The starting design is an antibody Fv set against FluC, a bacterial fluoride channel. It sits over a short target loop and the neighboring helices, with the heavy chain's third binding loop, CDR-H3, at the center.

Target: MFEKLALVALAGAAGTLARYWLSGVVYEVAGRDFPWGTAVVNILGCFLFGLVWELGGERMLLRTESRLVLLTGFMGAFTTFSTFIFESSAFLEDGRILPALANVGFQTVLGFAAMFGGLLLGRLL

Starting design: VH: EVQLVESGGGLVQPGGSLRLSCAASGFIFSYRNMNWVRQAPGKGLEWVGEIKDKANGYTTHYAESVKGRFTISRDDSKNSLYLQMNSLKTEDTAVYYCARTGKLFGNPGYLPSGLDPWGQGTTVTVSS VL: DIVMTQTPLSLSVTPGQPASISCKSSQSLVNSLGYTYLNWVLQKPGQSPQRLIYEASFRDSGVPDRFSGSGSGTDFTLKISRVEAEDVGVYYCMQSLEPPTFGQGTKLEIK

Folding the sequences together gives this model.
Amino acid sequence: MFEKLALVALAGAAGTLARYWLSGVVYEVAGRDFPWGTAVVNILGCFLFGLVWELGGERMLLRTESRLVLLTGFMGAFTTFSTFIFESSAFLEDGRILPALANVGFQTVLGFAAMFGGLLLGRLL
Amino acid sequence: EVQLVESGGGLVQPGGSLRLSCAASGFIFSYRNMNWVRQAPGKGLEWVGEIKDKANGYTTHYAESVKGRFTISRDDSKNSLYLQMNSLKTEDTAVYYCARTGKLFGNPGYLPSGLDPWGQGTTVTVSS
Amino acid sequence: DIVMTQTPLSLSVTPGQPASISCKSSQSLVNSLGYTYLNWVLQKPGQSPQRLIYEASFRDSGVPDRFSGSGSGTDFTLKISRVEAEDVGVYYCMQSLEPPTFGQGTKLEIK
């Protein structure tokens, strides 16, 4: 019990650092006029979630406890809904409705596509 | 569309006073920091001052050349920015622009950056 | 105050040829999070200023890709790969670390 919680906590810290680093790299490359950093971590996270779920659950290639650590711990911290919403709301504050809708729609659609892609890849492996 | 429209410019004698206005539209004015920038005839751009948004307590900052003589204020209910200019000098002759502090995405949230957009400007002439 | 120094102050260019404008700040414009507070602003004849480039190198929306910015810390450059007639105007570098200050401006003309 206690060791499992410790692993989840460490995975969460790693997930947070990975999000911070990757989103930072994306902003340094793509610019800051659109929230690309958050978009990339969220979409990639959807893909990895689907992959880990299929490998750990349906395919029995990972232990169930490893799936808990990776999905609840790491992925839970790697993606972010609150930042995604905050950044979409920043467009609305500036009177830019179309970019706000584009961000919400873009991340939602590609998030689903990435999740299904991850599930499919996990099934093939 | 975001628009900033200045008004209130005119001719005034040295030592006089003048109040400029900037009408804002197309964004939530109370969430944004606002600036005044001026340009003397045939010269470059000079920042005059800034007033912060409501969340930052409407604090003001001024260039040394105008401190003590100019006062920036805003009325968020009217989406309006104001510049009260007192003790005017011939050196204050310029086109005055209002400009919104820019906003760029950061990690996390957003960062203030630059000035975007700018208004069309209003001309102030200080001469005897 | 952060002093911004531009060179040259005037530039006359044959259409289709490149142009380069230099800007130097009196202190680093990079904050502790790695953000560079350097902007390029263009004032076309008879118009109000408009932002062209932010964070030293990123083009604002609608800015042609023939404009490019580069630089680090205190030394920055704006380049136009092929100058067109619509590019005439006065170019300013500007720091926004606080309080904002501008370079002297570089007037770009067509020969």

Numbering runs sequentially along each chain, without an antibody scheme. Heavy-chain F105 nestles among target Y27, F34, P35 and F91, while CDR-H1 meets the acidic target pair E93 and D94. The light chain covers target V29 through D33. Every statement about binding comes from a computed score of a modelled structure, and nothing is measured.

The first step is heavy-chain F105->A / light-chain Y35->N. Besides filling its pocket, F105 hydrogen-bonds through its backbone to target R32, which Y35 also touches. Predicted affinity falls, and the variant has no reliable placement. Losing two aromatic rings probably removes too much contact surface.

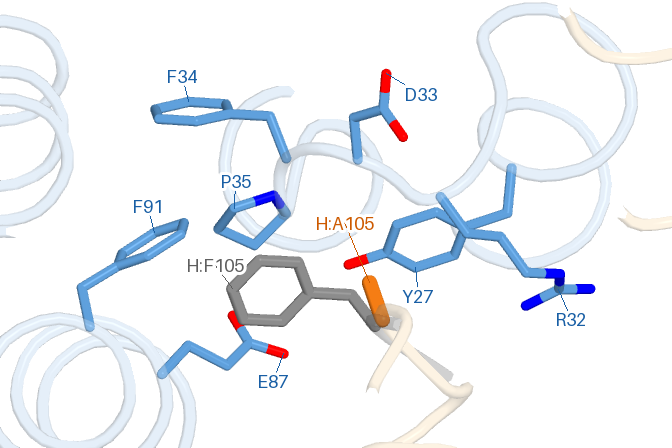
Heavy-chain F105->A near target Y27, F34, P35 and F91, with the old side chain gray, the new one orange and target residues blue. The close-ups each come from a single predicted structure, whose polar contacts are dashed; only those that persist from model to model count as bonds in the text.

Next comes heavy-chain L104->R / light-chain F58->N. The leucine leans against target R32, and the phenylalanine covers target V29, A30 and G31. The pair scores below the incumbent, the best design so far. Its pose is uncertain, but charge repulsion from target R32 or lost nonpolar contact could be responsible.

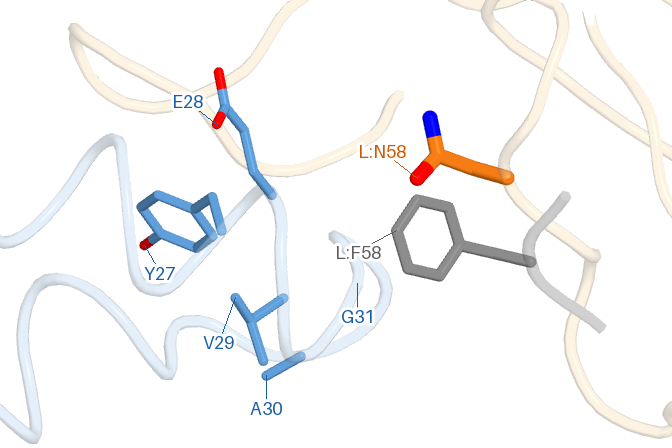
Light-chain F58->N beside target V29, A30 and G31.

Heavy-chain R32->K / F105->I alters the binder's own R32, which forms a salt bridge with target D94, along with the pocket phenylalanine. Predicted affinity falls sharply, leaving no dependable pose. Charge and hydrophobicity are preserved, which suggests that shape matters at one or both sites.

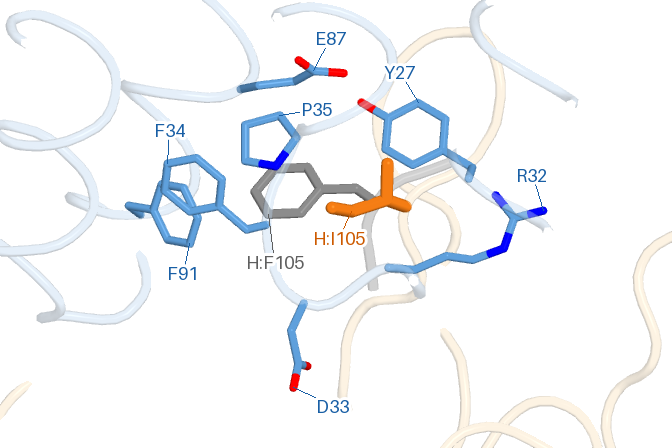
Heavy-chain F105->I among target Y27, F34, P35 and F91.

In heavy-chain R32->N / N107->F, the same arginine changes alongside an asparagine that hydrogen-bonds to target S23 and the backbone of target Y20. This scores below the incumbent. The new contacts are unclear, though asparagine cannot form a salt bridge and a phenyl ring cannot replace those hydrogen bonds.

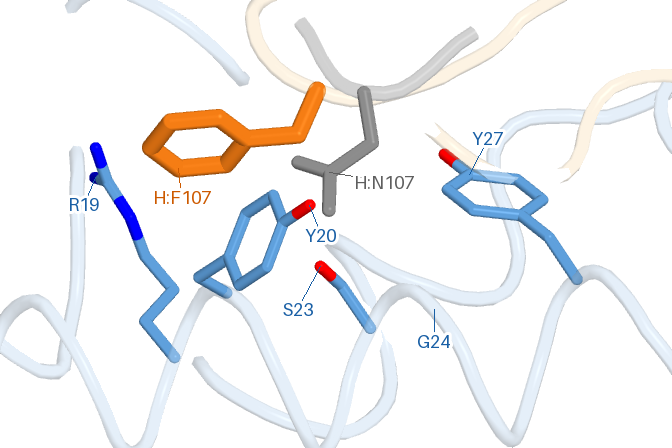
Heavy-chain N107->F beside target Y20, S23 and Y27.

Heavy-chain R100->K / light-chain E55->Y replaces an arginine that grazes target D94 and a glutamate that forms a salt bridge with target R32. Predicted affinity falls. No pose is trustworthy, but taking away the target arginine's charge partner is a plausible cost.

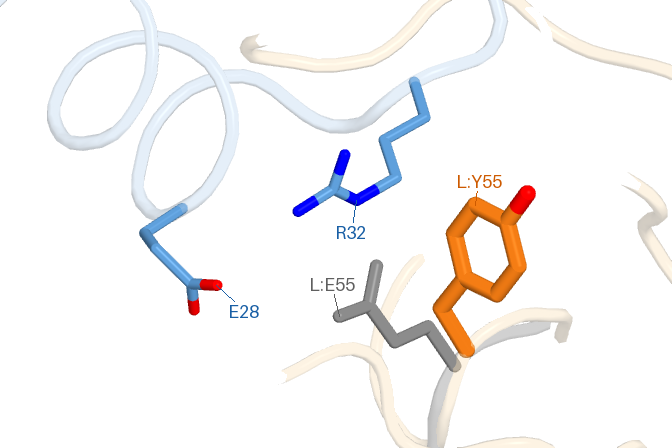
Light-chain E55->Y, laid onto the earlier design's pose, near target E28 and R32.

The pocket is revisited with heavy-chain F105->W / L111->Q, where the leucine only brushes target R32. The variant scores below the incumbent and cannot be placed with confidence. Tryptophan may be too bulky for the pocket, although the polar glutamine could also contribute.

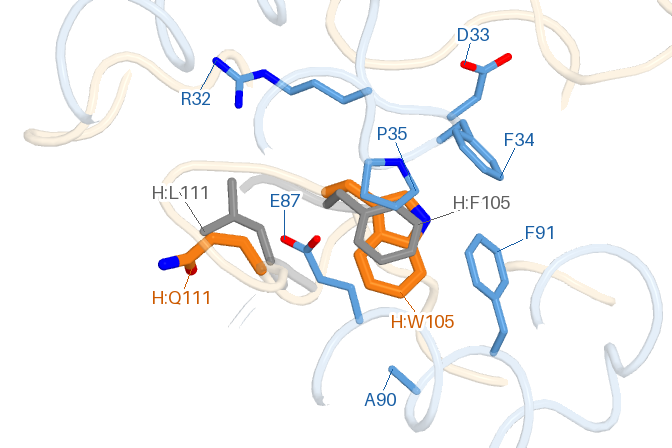
Heavy-chain F105->W / L111->Q with target R32, F34, P35 and F91.

Heavy-chain G106->K / light-chain F58->R changes a glycine lying just within reach of target Y27, R32 and E87, plus the ring over target V29 to G31. Predicted affinity falls steeply. The geometry is unresolved, but two added positive charges near target R32 are likely unwelcome.

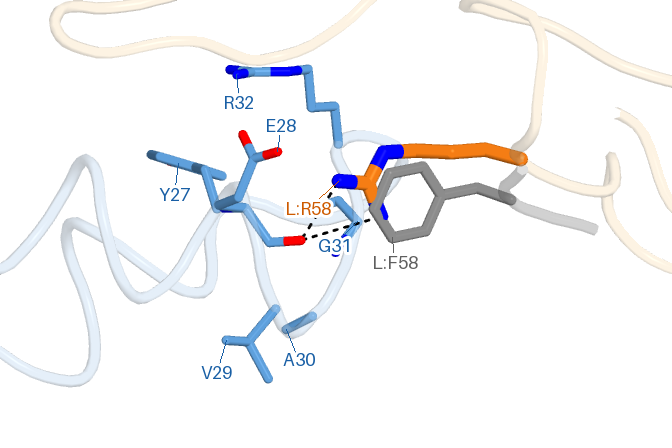
Light-chain F58->R along target Y27 through R32.

That glycine changes again in heavy-chain F27->M / G106->F, together with a phenylalanine resting against target D94. The result scores about level with the incumbent, so the starting design stays. F106 now contacts target R32, while M27 hardly reaches D94. Elsewhere, heavy-chain K103 settles against D94, and heavy-chain Y110 gains a hydrogen bond to target E93 as heavy-chain I28 loses one. The gains and losses may cancel.

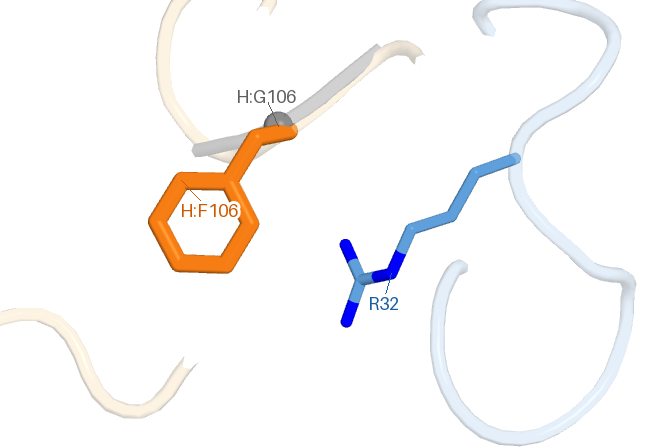
Heavy-chain G106->F next to target R32.

The following step is heavy-chain Y31->S / L111->I. The tyrosine lies against target E93, and the leucine skims target R32. Predicted affinity rises, and both mutations enter the incumbent. S31 keeps only faint contact with E93, but I111 sits more firmly on R32, and heavy-chain N107 fits closer to target S23. Snugger CDR-H3 packing may explain the gain, though neither mutation is tested alone.

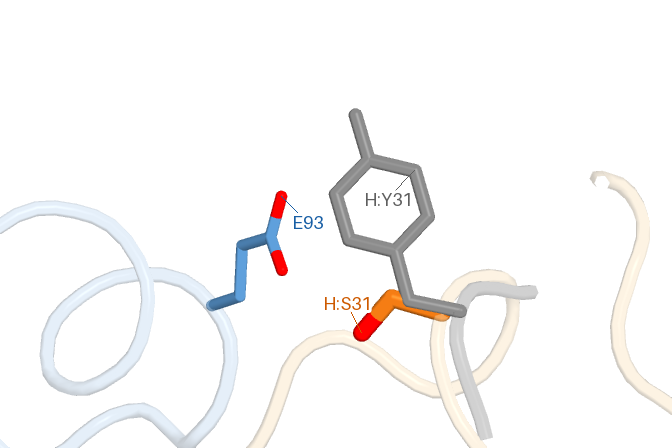
Heavy-chain Y31->S beside target E93.

Heavy-chain R32->H / N107->H puts histidines at the salt bridge to target D94 and the hydrogen bonds to target Y20 and S23. Predicted affinity is essentially unchanged, and neither is kept. H32 hydrogen-bonds to D94, while H107 bonds to S23 and touches Y20 without the backbone bond. Histidine seems to preserve enough polar contact at both sites.

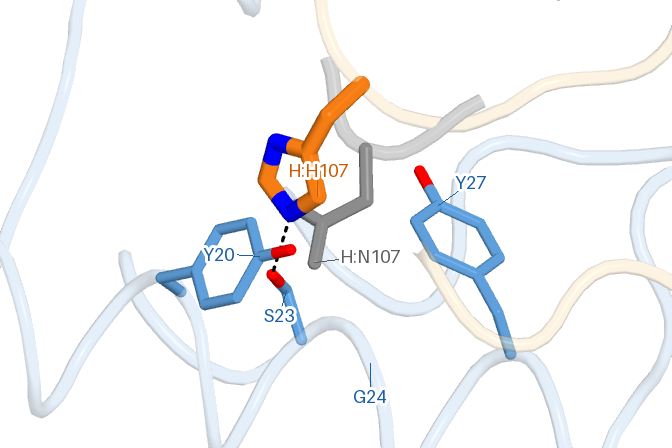
Heavy-chain N107->H near target Y20, S23 and Y27.

With heavy-chain Y110->R / light-chain L33->D, the outgoing residues are a tyrosine against target F86 and a leucine with no consistent target contact. This variant scores above the incumbent and replaces it. R110 retains F86, reaches target A90 and forms a salt bridge with target D94, while heavy-chain K103 loses its bridges to target E93 and D94. Arginine's long stem and charged tip appear to suit a nonpolar patch beside an acid. The new light-chain aspartate makes no lasting contact, but could help indirectly.

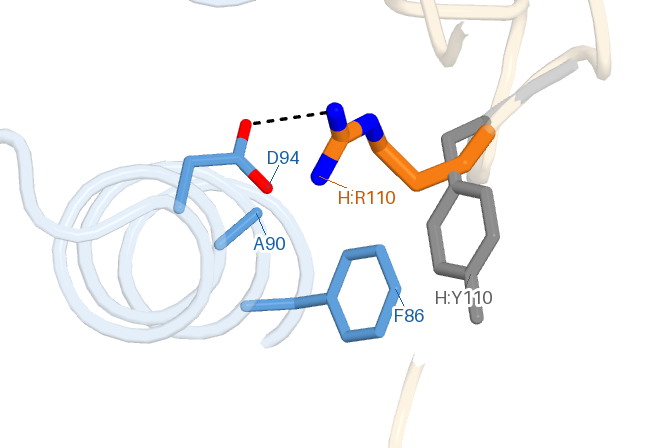
Heavy-chain Y110->R with target F86, A90 and D94.

Then comes heavy-chain I28->K / light-chain Y54->R. The isoleucine touches target E93 and shares a backbone hydrogen bond with it; the framework tyrosine bonds to the backbone of target R32 and D33. Predicted affinity falls. K28 forms a salt bridge with E93 and R54 with target D33, but the old hydrogen bonds disappear. The new charge pairs are apparently a poor trade for that hold on the backbone.

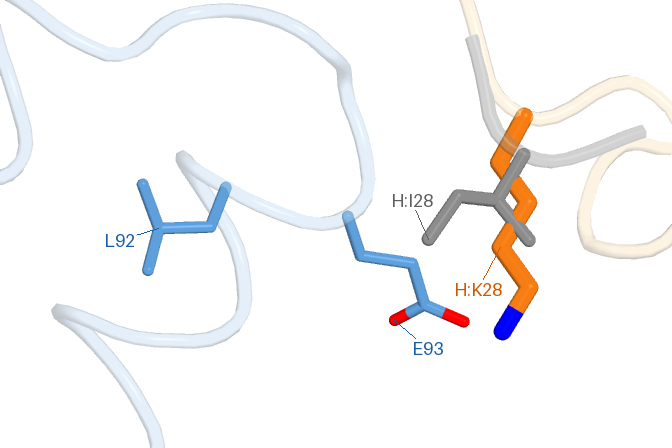
Heavy-chain I28->K beside target L92 and E93.

Heavy-chain L104->D / N107->V swaps the leucine on target R32 and the hydrogen-bonding asparagine, now nestled against target Y20, S23 and Y27. It scores far below the incumbent, with no credible pose to inspect. Valine cannot make the asparagine's side-chain bonds, and position 104 may prefer nonpolar contact to either charge.

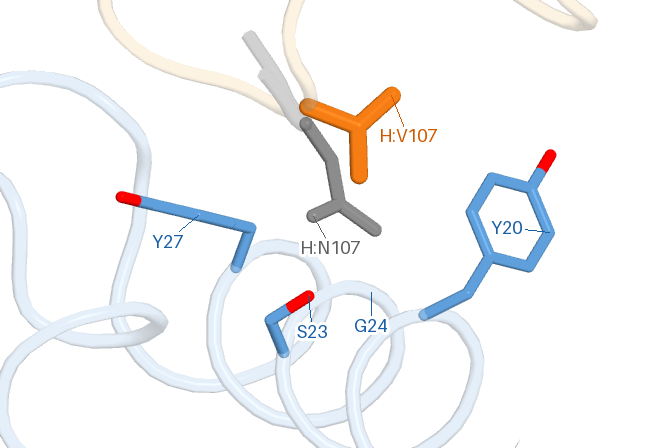
Heavy-chain N107->V facing target Y20, S23 and Y27.

Heavy-chain F105->A / N107->G takes that same asparagine together with the pocket ring. Predicted affinity falls. A105 keeps a backbone bond to target R32, but of the pocket's walls it touches only F91. G107 bonds through its backbone to target Y27 and E87, and heavy-chain R100, G106 and R110 add polar contacts. These seemingly cannot make up for the missing side chains.

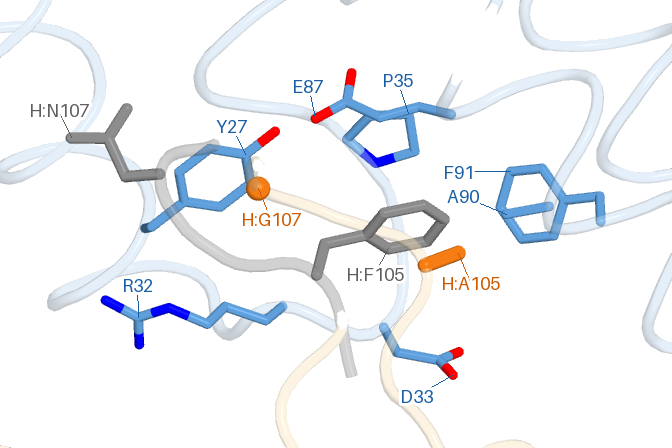
Heavy-chain F105->A / N107->G with target Y27, R32, E87 and F91.

In heavy-chain I28->T / K103->L, the isoleucine on target E93 changes along with a lysine that no longer has a regular target partner. Predicted affinity rises, and both are carried forward. T28 keeps the existing backbone bond and adds a side-chain hydrogen bond to the backbone of E93, while light-chain Y54 regains close contact with target R32. The threonine hydroxyl is a plausible cause, but L103, despite making no stable contact, may share the credit.

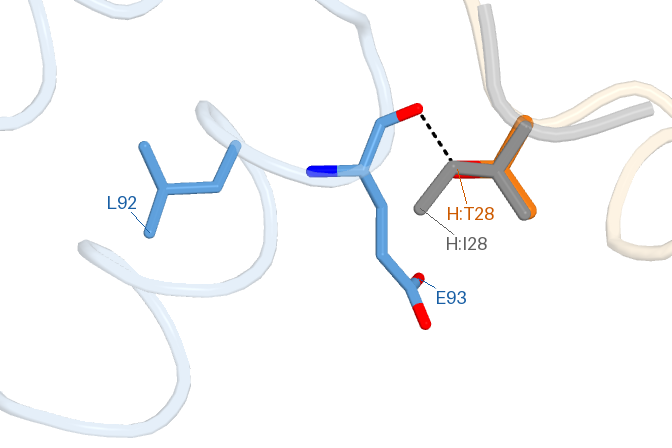
Heavy-chain I28->T next to target L92 and E93.

Heavy-chain T28->G / light-chain F58->Y alters that threonine on target E93 and the ring over target V29, A30 and G31. The pair scores below the incumbent. G28 bonds to the backbone of target D94 instead, and Y58 shifts to target E28. Heavy-chain F27 loses D94, and light-chain Y54 loses its bond to target D33, which now lies near the like-charged light-chain D60. The interface appears to slip into a less favorable fit.

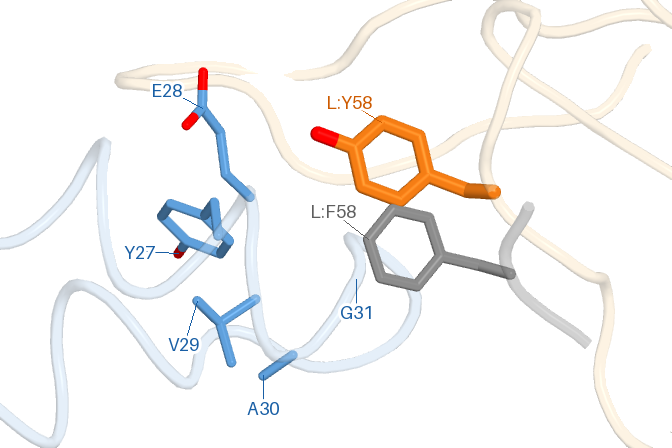
Light-chain F58->Y along target Y27 through G31.

The best design overall carries heavy-chain I28->T / Y31->S / K103->L / Y110->R / L111->I and light-chain L33->D. It scores far above the start, and its interface is predicted with moderate confidence.

Final design: VH: EVQLVESGGGLVQPGGSLRLSCAASGFTFSSRNMNWVRQAPGKGLEWVGEIKDKANGYTTHYAESVKGRFTISRDDSKNSLYLQMNSLKTEDTAVYYCARTGLLFGNPGRIPSGLDPWGQGTTVTVSS VL: DIVMTQTPLSLSVTPGQPASISCKSSQSLVNSDGYTYLNWVLQKPGQSPQRLIYEASFRDSGVPDRFSGSGSGTDFTLKISRVEAEDVGVYYCMQSLEPPTFGQGTKLEIK

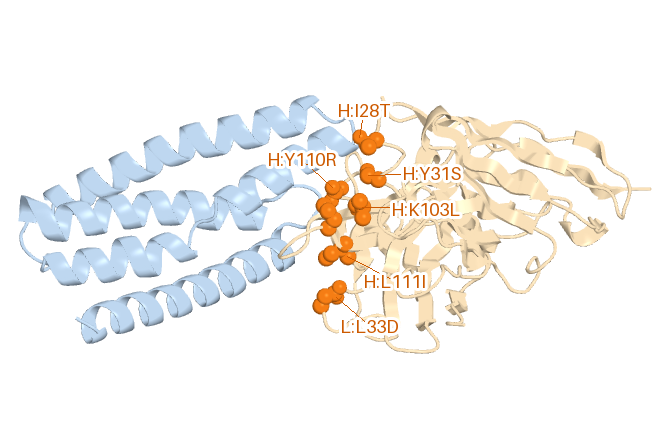
The whole final complex, with the target pale blue, the binder pale orange and side chains that differ from the start as orange spheres.

Because the mutations come in pairs, preferences at single positions remain inferences. The predictions favor phenylalanine at heavy-chain 105, in the pocket lined by target Y27, F34, P35 and F91, and a hydrogen-bonding asparagine or histidine at heavy-chain 107. Around target R32 they favor nonpolar heavy-chain L104 and I111, light-chain Y35 and Y54, and the negative charge of light-chain E55, with light-chain F58 covering the adjoining helix end. Target E93 and D94 are best served by heavy-chain threonine at 28, arginine at 110, and arginine or histidine at 32.

The predictions argue against resizing the pocket ring, charging heavy-chain 104, putting a nonpolar side chain at heavy-chain 107, or making light-chain 58 more polar. They also discourage crowding target R32 with positive charge and giving up hydrogen bonds to the target backbone in exchange for salt bridges.